Variants of a minibinder against a Shewanella UspA domain

The target is a UspA domain protein from Shewanella, a member of the universal stress protein family. The site combines a strand near its C-terminus with the face of a neighbouring helix and the loops beside them.

Target sequence: MGTHDILCPIDFSETSTHALGYAVEMASLYKVNIRLLNVMSLPNVAPDFGIVINGPTEQFQDPEAYANDKIKQIVAEVREQMPRGLMVHTNVRSGGVVEQILEEADEQKVGMIVIASNGLTGLSHLLNPNVAEAIANQAKCPVLVVK

The starting minibinder, 86 residues long: SERVALVANGKVFELDAKIVMEAFKIVQEVPEADDFSLIKEAIERMRKLGMTQKELKLFISGLRDNFRALGVDKEKIFEEFERELN

Here is the predicted structure of the unmutated complex.
Amino acid sequence: MGTHDILCPIDFSETSTHALGYAVEMASLYKVNIRLLNVMSLPNVAPDFGIVINGPTEQFQDPEAYANDKIKQIVAEVREQMPRGLMVHTNVRSGGVVEQILEEADEQKVGMIVIASNGLTGLSHLLNPNVAEAIANQAKCPVLVVK
Amino acid sequence: SERVALVANGKVFELDAKIVMEAFKIVQEVPEADDFSLIKEAIERMRKLGMTQKELKLFISGLRDNFRALGVDKEKIFEEFERELN
Repeated sequence: MGTHDILCPIDFSETSTHALGYAVEMASLYKVNIRLLNVMSLPNVAPDFGIVINGPTEQFQDPEAYANDKIKQIVAEVREQMPRGLMVHTNVRSGGVVEQILEEADEQKVGMIVIASNGLTGLSHLLNPNVAEAIANQAKCPVLVVK
Repeated sequence: SERVALVANGKVFELDAKIVMEAFKIVQEVPEADDFSLIKEAIERMRKLGMTQKELKLFISGLRDNFRALGVDKEKIFEEFERELN
């Protein structure tokens, strides 16, 4: 039996936060829970492009603590918009972005994924394979892609 | 005019985000009743948003799949929507 949650992957970019707005509205209208997922993707682990991308120092020194802090801020905002009685679940994973999103969706038996078309890796428009396209093609549940 | 793409059961349709969200609200407002005039009225409201007959059929079909996946039982409403659109 699935959870029927709406899964919204986030990477703390404006693009992913904008997609989250649609996820919150849909969760409220469907009266289902929302599940926030961050997949930690460290810039240091993308040497194929010959660029070490310097993000906030906190992100590189303690990526999990950075992600948890950012998620806490977003949860506070989402909680203000969500109806009483609906839950906001969170998780942090590491690894391949597409793989980890699909694994979360399968493990939690989510009813829908709401995802931004860009920005989920922080390396977006030049280096990003289309994560949203890959998710839409492989997910076993409906996917709303926010362009 | 921001766009979204809804992907369900291997079907992809791309619509204006404002239209999709407003149309979704219109469908959510239809009560669980046997009043077909309310279904007809909802369809006309969606046409006034600028949705074509083809877009309406795709939207209703995709939204039906979404409600099923989310465990929200609106099957009677969607049966009537599809009957009226066909």

All the structures and effects described here are computed, by predicting each complex and evaluating its interface, and none is measured.

In the starting model, the binder's first strand pairs with the target's strand, with binder R3, A5 and V7 making backbone hydrogen bonds to target K147, V145 and V143. The binder's first helix lies against target Y22, E25, L29 and Y30, while its third helix meets Y30 and the loop residues V32, G111 and P142. Each variant carries mutations in the binder and is compared with its parent, the best design up to that point.

The double mutation E2G and L70Y is predicted to weaken binding. In the parent, binder E2 hydrogen-bonds to target H18 and Y22, and binder L70, on the third helix, rests against target Y30, V32 and G111. Glycine removes a polar side chain and tyrosine may be too bulky for the leucine's place, but the variant cannot be placed reliably on the target and either mutation could be responsible.

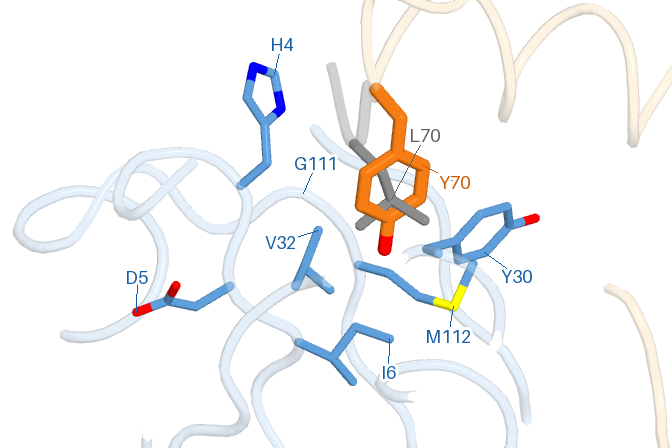
L70Y near target H4, Y30, V32, G111 and M112, with the old side chain in gray, the new one in orange and target residues in blue. In every panel, a dashed line is a polar contact in that particular model; the discussion ignores those that don't recur across predictions.

E14R is computed to be unfavorable. Binder E14, on the second strand, forms a salt bridge with target K147. There is no trustworthy model of the mutant complex, but the likely cost is that an attractive pair becomes a pair of positive charges.

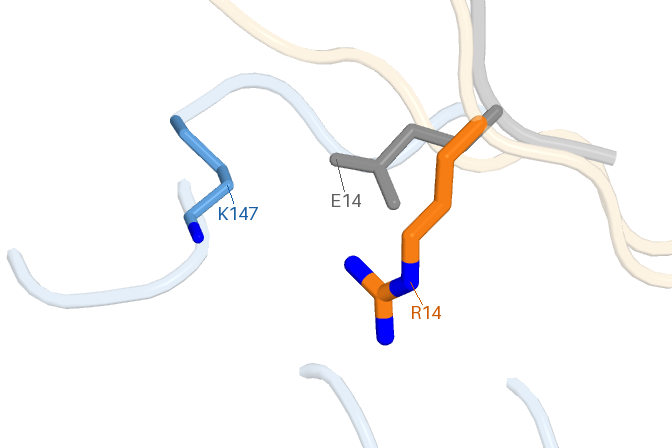
E14R beside target K147.

With M21K, predicted affinity decreases. Binder M21 projects from the first helix onto target Y22 and E25. A lysine might seem a good partner for that glutamate, yet no convincing bound arrangement emerges. The position probably depends on nonpolar packing, where a charged tip would be costly to bury.

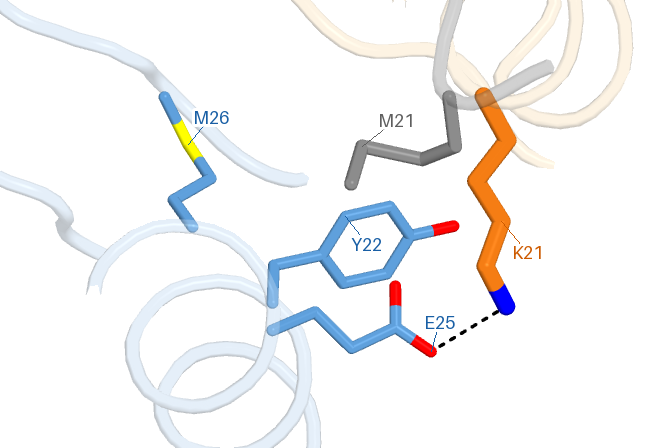
M21K with target Y22, E25 and M26.

L6E is predicted to impair binding. Binder L6 sits on the pairing strand and leans against target L144. The variant's placement is uncertain, but a carboxylate would presumably give up water beside that leucine and get little in return.

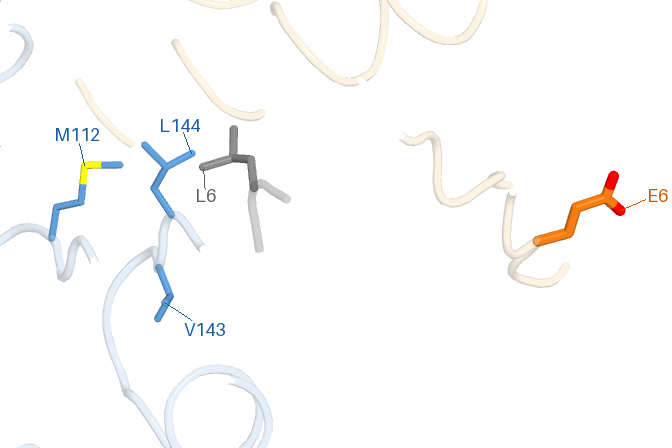
L6E, overlaid on the parent's pose, with target M112, V143 and L144.

The variant carrying A69N and L70Y is expected to be a weaker binder. In the parent, binder A69 fits against target G111 and P142, next to the patch covered by binder L70. Enlarging both side chains could crowd the third helix off these loops, though the complex is too poorly defined to show this or to separate the mutations.

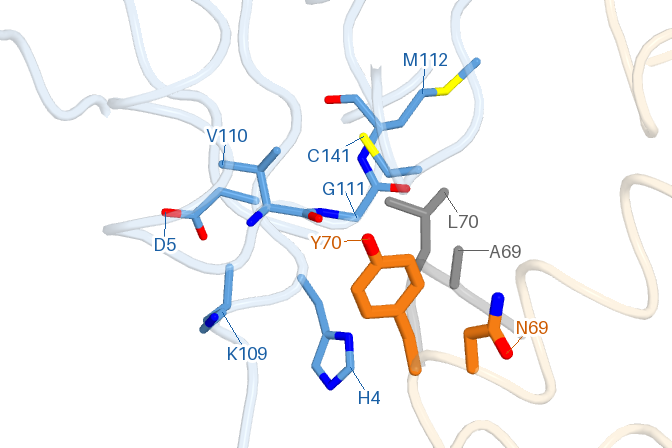
A69N and L70Y, superimposed on the parent's pose, near target H4, V110, G111, M112 and C141.

Together, A69S and V72I are predicted to strengthen binding. Binder S69 keeps the alanine's packing on target G111 and P142 and adds a hydrogen bond to the G111 backbone, while its own backbone bonds to target H4. Binder I72, in the loop after the third helix, touches target Y30 as valine did. Elsewhere, binder F24 loses contact with target L29, and binder Q28 trades its hydrogen bond to that residue for packing. A small hydroxyl suits an exposed loop backbone, and isoleucine offers more nonpolar surface, so either could contribute. This variant becomes the parent.

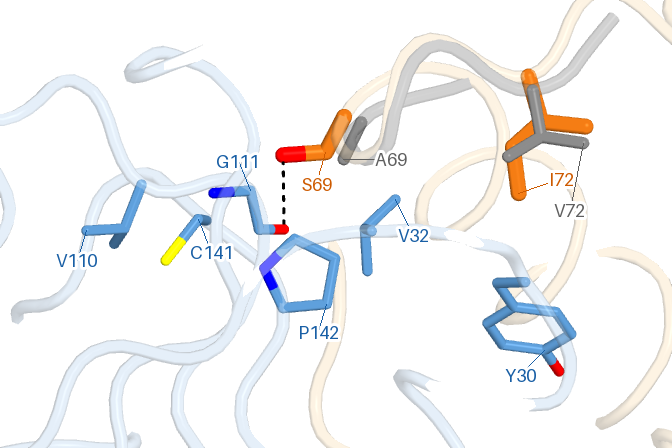
A69S and V72I with target Y30, V32, G111 and P142.

K25R is predicted to improve binding greatly. On the binder's first helix, arginine does what lysine did, forming a salt bridge with target E25 and lying against target L29. Its longer reach and broad guanidinium group may give better geometry, but these local contacts do not explain so large a gain. The third helix also adjusts: binder L70 now touches target M112 and makes a backbone hydrogen bond to target H4, while binder S69 loses its bond to H4. The mutation is carried forward.

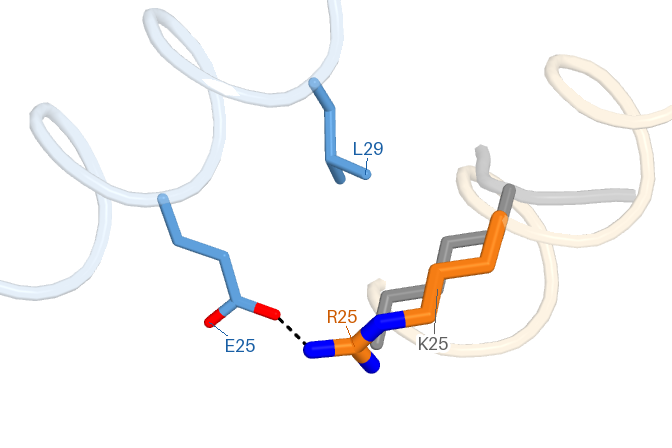
K25R facing target E25 and L29.

Predicted affinity decreases sharply with M21V. In the current parent, binder M21 spans target Y22, E25 and M26, whereas valine reaches only E25. Taken with the lysine variant, this suggests that the position needs both length and nonpolar character.

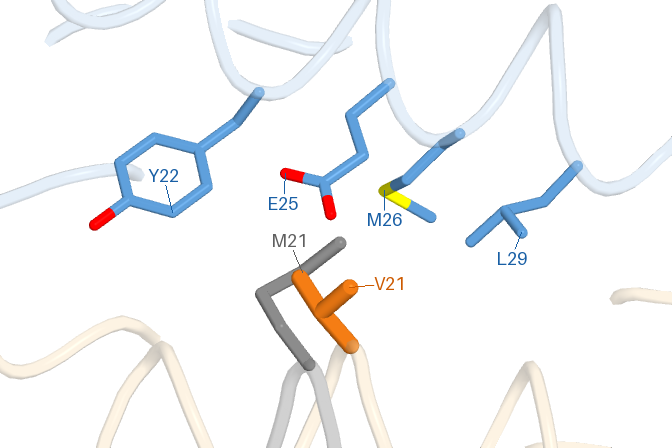
M21V with target Y22, E25, M26 and L29.

The pair S69Y and I72Y is computed to be strongly unfavorable. Binder Y69 loses the serine's hydrogen bond to target G111, but extends to target K140 and C141 and bonds to the K140 backbone. Binder Y72 leaves target V32, reaches target M1 and G2, and bonds to the backbone of target Y30. Between them, binder L70 shifts from target M112 to V32. The added contacts give no clear account of the loss; perhaps one or both rings disturb the seating of the helix.

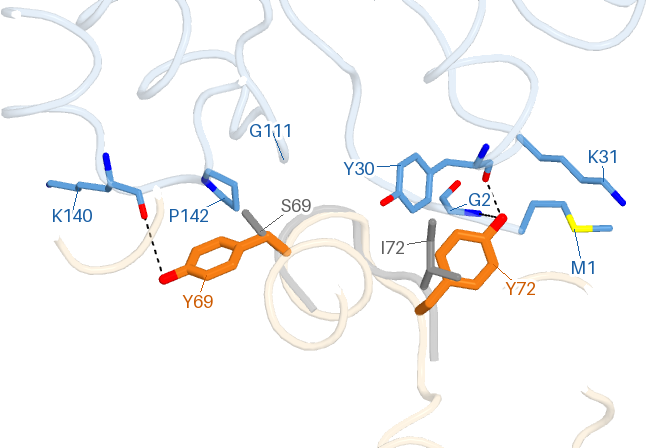
S69Y and I72Y among target M1, G2, Y30, G111, K140 and P142.

Combining L70H with G71H is predicted to weaken binding severely. In the parent, binder L70 nestles against target Y30, G111 and M112 and bonds to the H4 backbone, while binder G71 only grazes target G2, T3 and H4. The prediction finds no dependable position for the variant. Histidine may be too polar to replace the leucine, or the loop may need glycine's backbone freedom.

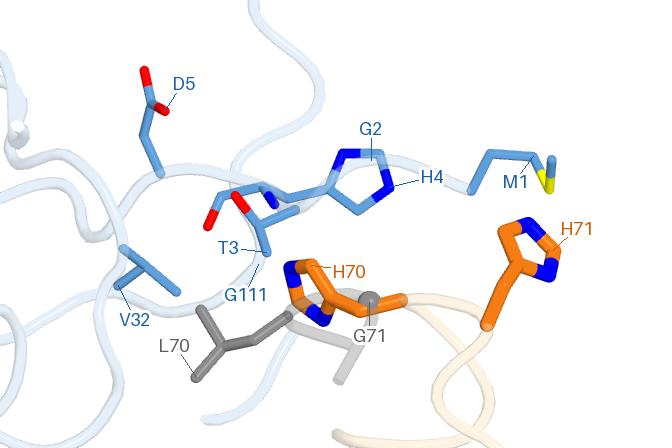
L70H and G71H, laid over the parent's pose, near target G2, T3, H4, V32 and G111.

The R25L variant is expected to be a much weaker binder. Leucine could in principle keep binder R25's contact with target L29, but it cannot form the salt bridge to target E25. Although the mutant complex is not modelled with confidence, the result points to the charge as the important feature.

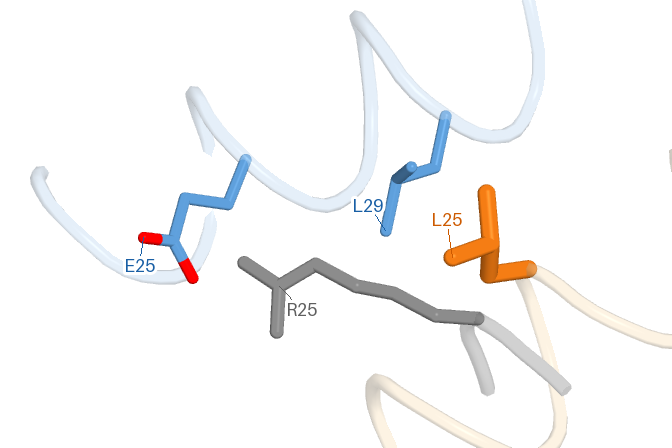
R25L beside target E25 and L29.

A5F is predicted to impair binding substantially. Binder residue 5 keeps its backbone hydrogen bonding with target V145, and the new ring adds packing on target V145 and K147, so the contacts alone do not explain the result. One possibility is that a bulky side chain strains the strand pairing.

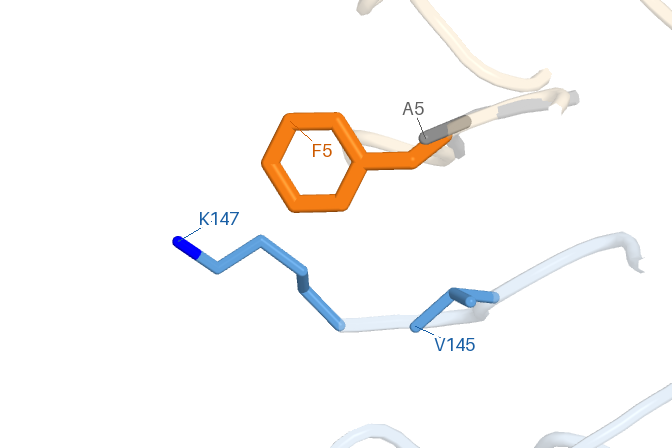
A5F with target V145 and K147.

With E2L and L70N together, predicted affinity decreases steeply. Leucine cannot reproduce binder E2's hydrogen bonds to target H18 and Y22, and asparagine puts a polar amide where binder L70 meets target Y30, G111 and M112. Both are plausible costs, but they cannot be told apart, and the variant's binding mode is unresolved.

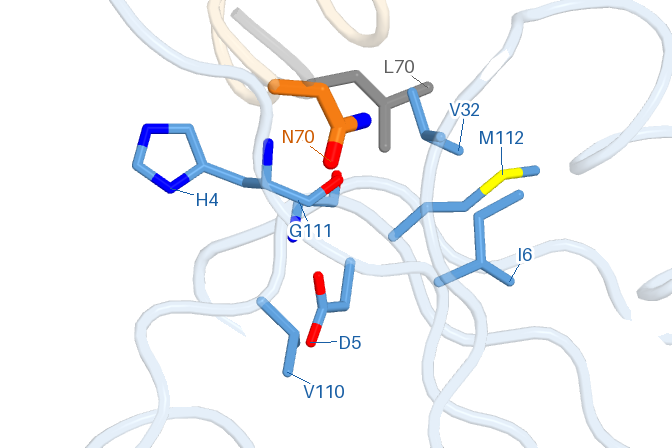
L70N, overlaid on the parent's pose, near target H4, I6, V32, G111 and M112.

N66L is computed to be favorable. Binder residue 66, on the third helix, lies against target M112 and P142 both before and after the mutation. These partners are nonpolar, so leucine probably suits them better than an amide of similar size. The gain comes even though binder L70 loses its own contact with M112, and this variant becomes the parent.

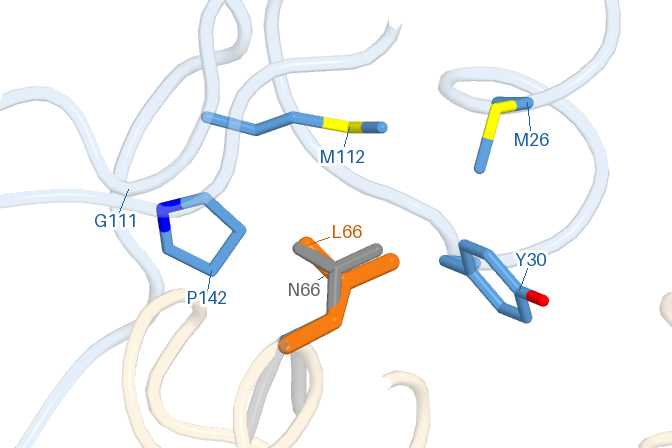
N66L with target M26, Y30, G111, M112 and P142.

A5K paired with R25V is predicted to weaken binding greatly. Valine removes the charge behind binder R25's salt bridge to target E25, and lysine replaces the small strand residue opposite target V145 with a long, positive side chain near target K147. No reliable complex is obtained. Earlier variants at both positions suggest that either mutation could do harm.

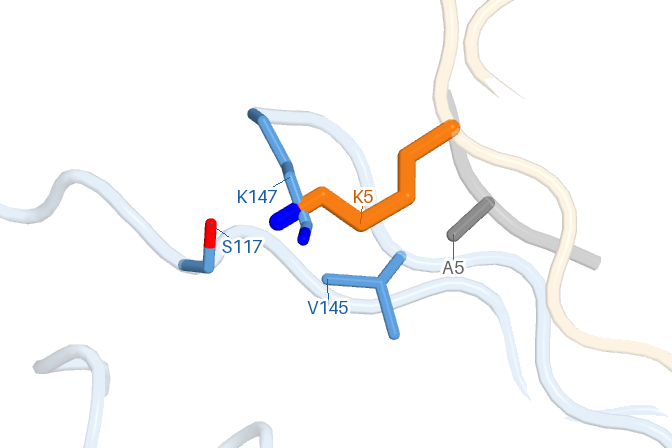
A5K, superimposed on the parent's pose, with target S117, V145 and K147.

E2D leaves predicted affinity essentially unchanged. Binder D2 keeps the glutamate's hydrogen bonds and packing with target H18 and Y22, and also touches target V146. Other contacts shift in both directions: the backbones of binder F24 and Q28 gain hydrogen bonds to target Y30, for example, while binder V7 loses contact with target A136. A carboxylate of either length appears to serve, and the parent is retained.

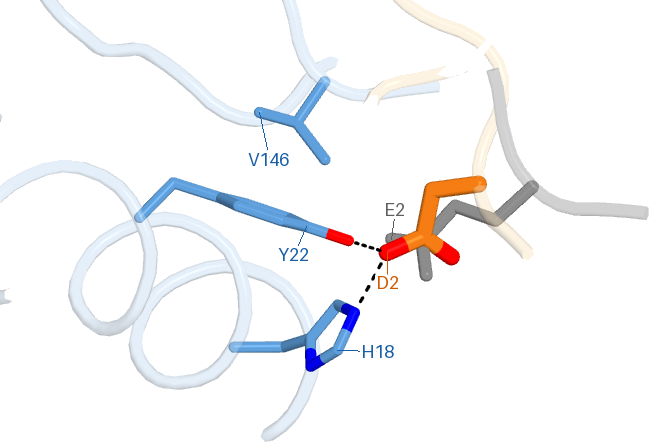
E2D with target H18, Y22 and V146.

The best design overall carries K25R, N66L, A69S and V72I, and is expected to be a much stronger binder than the starting design. Its interface is modelled with confidence.

Its sequence: SERVALVANGKVFELDAKIVMEAFRIVQEVPEADDFSLIKEAIERMRKLGMTQKELKLFISGLRDLFRSLGIDKEKIFEEFERELN

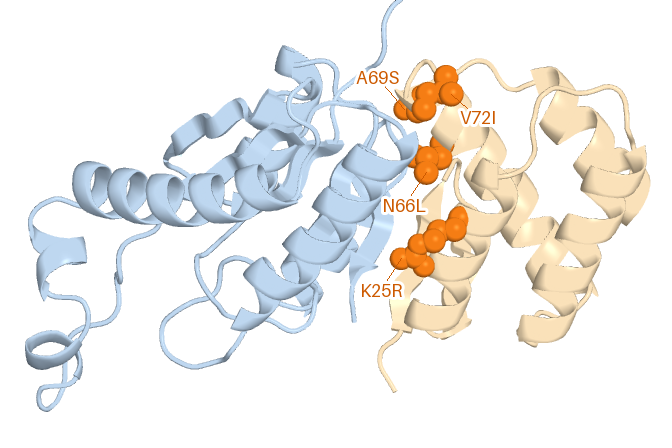
The whole final complex, with the target in pale blue, the binder in pale orange and the side chains that differ from the start as orange spheres.

Against this target, the predictions favor a binder strand paired with the target backbone from V143 to K147, with a small side chain at binder position 5 and a nonpolar one at position 6 against target L144. They also favor matched polar partners around that strand and along the helix: an acid at binder position 14 for target K147, either acid at position 2 for target H18 and Y22, and a positive charge at position 25 for target E25, with arginine well ahead of lysine.

For packing, the predictions favor a long nonpolar side chain such as methionine at binder position 21, across target Y22 and E25, and leucine at position 66 on target M112 and P142. Around the end of the binder's third helix, the preferred combination is S69, L70, G71 and I72, although none of these positions is tested alone. The changes to avoid, on these predictions, are reversing or removing a salt-bridge charge, putting charge into the nonpolar contacts, shortening residue 21, and placing rings at position 5 or around positions 69 to 72, even when they touch more of the target.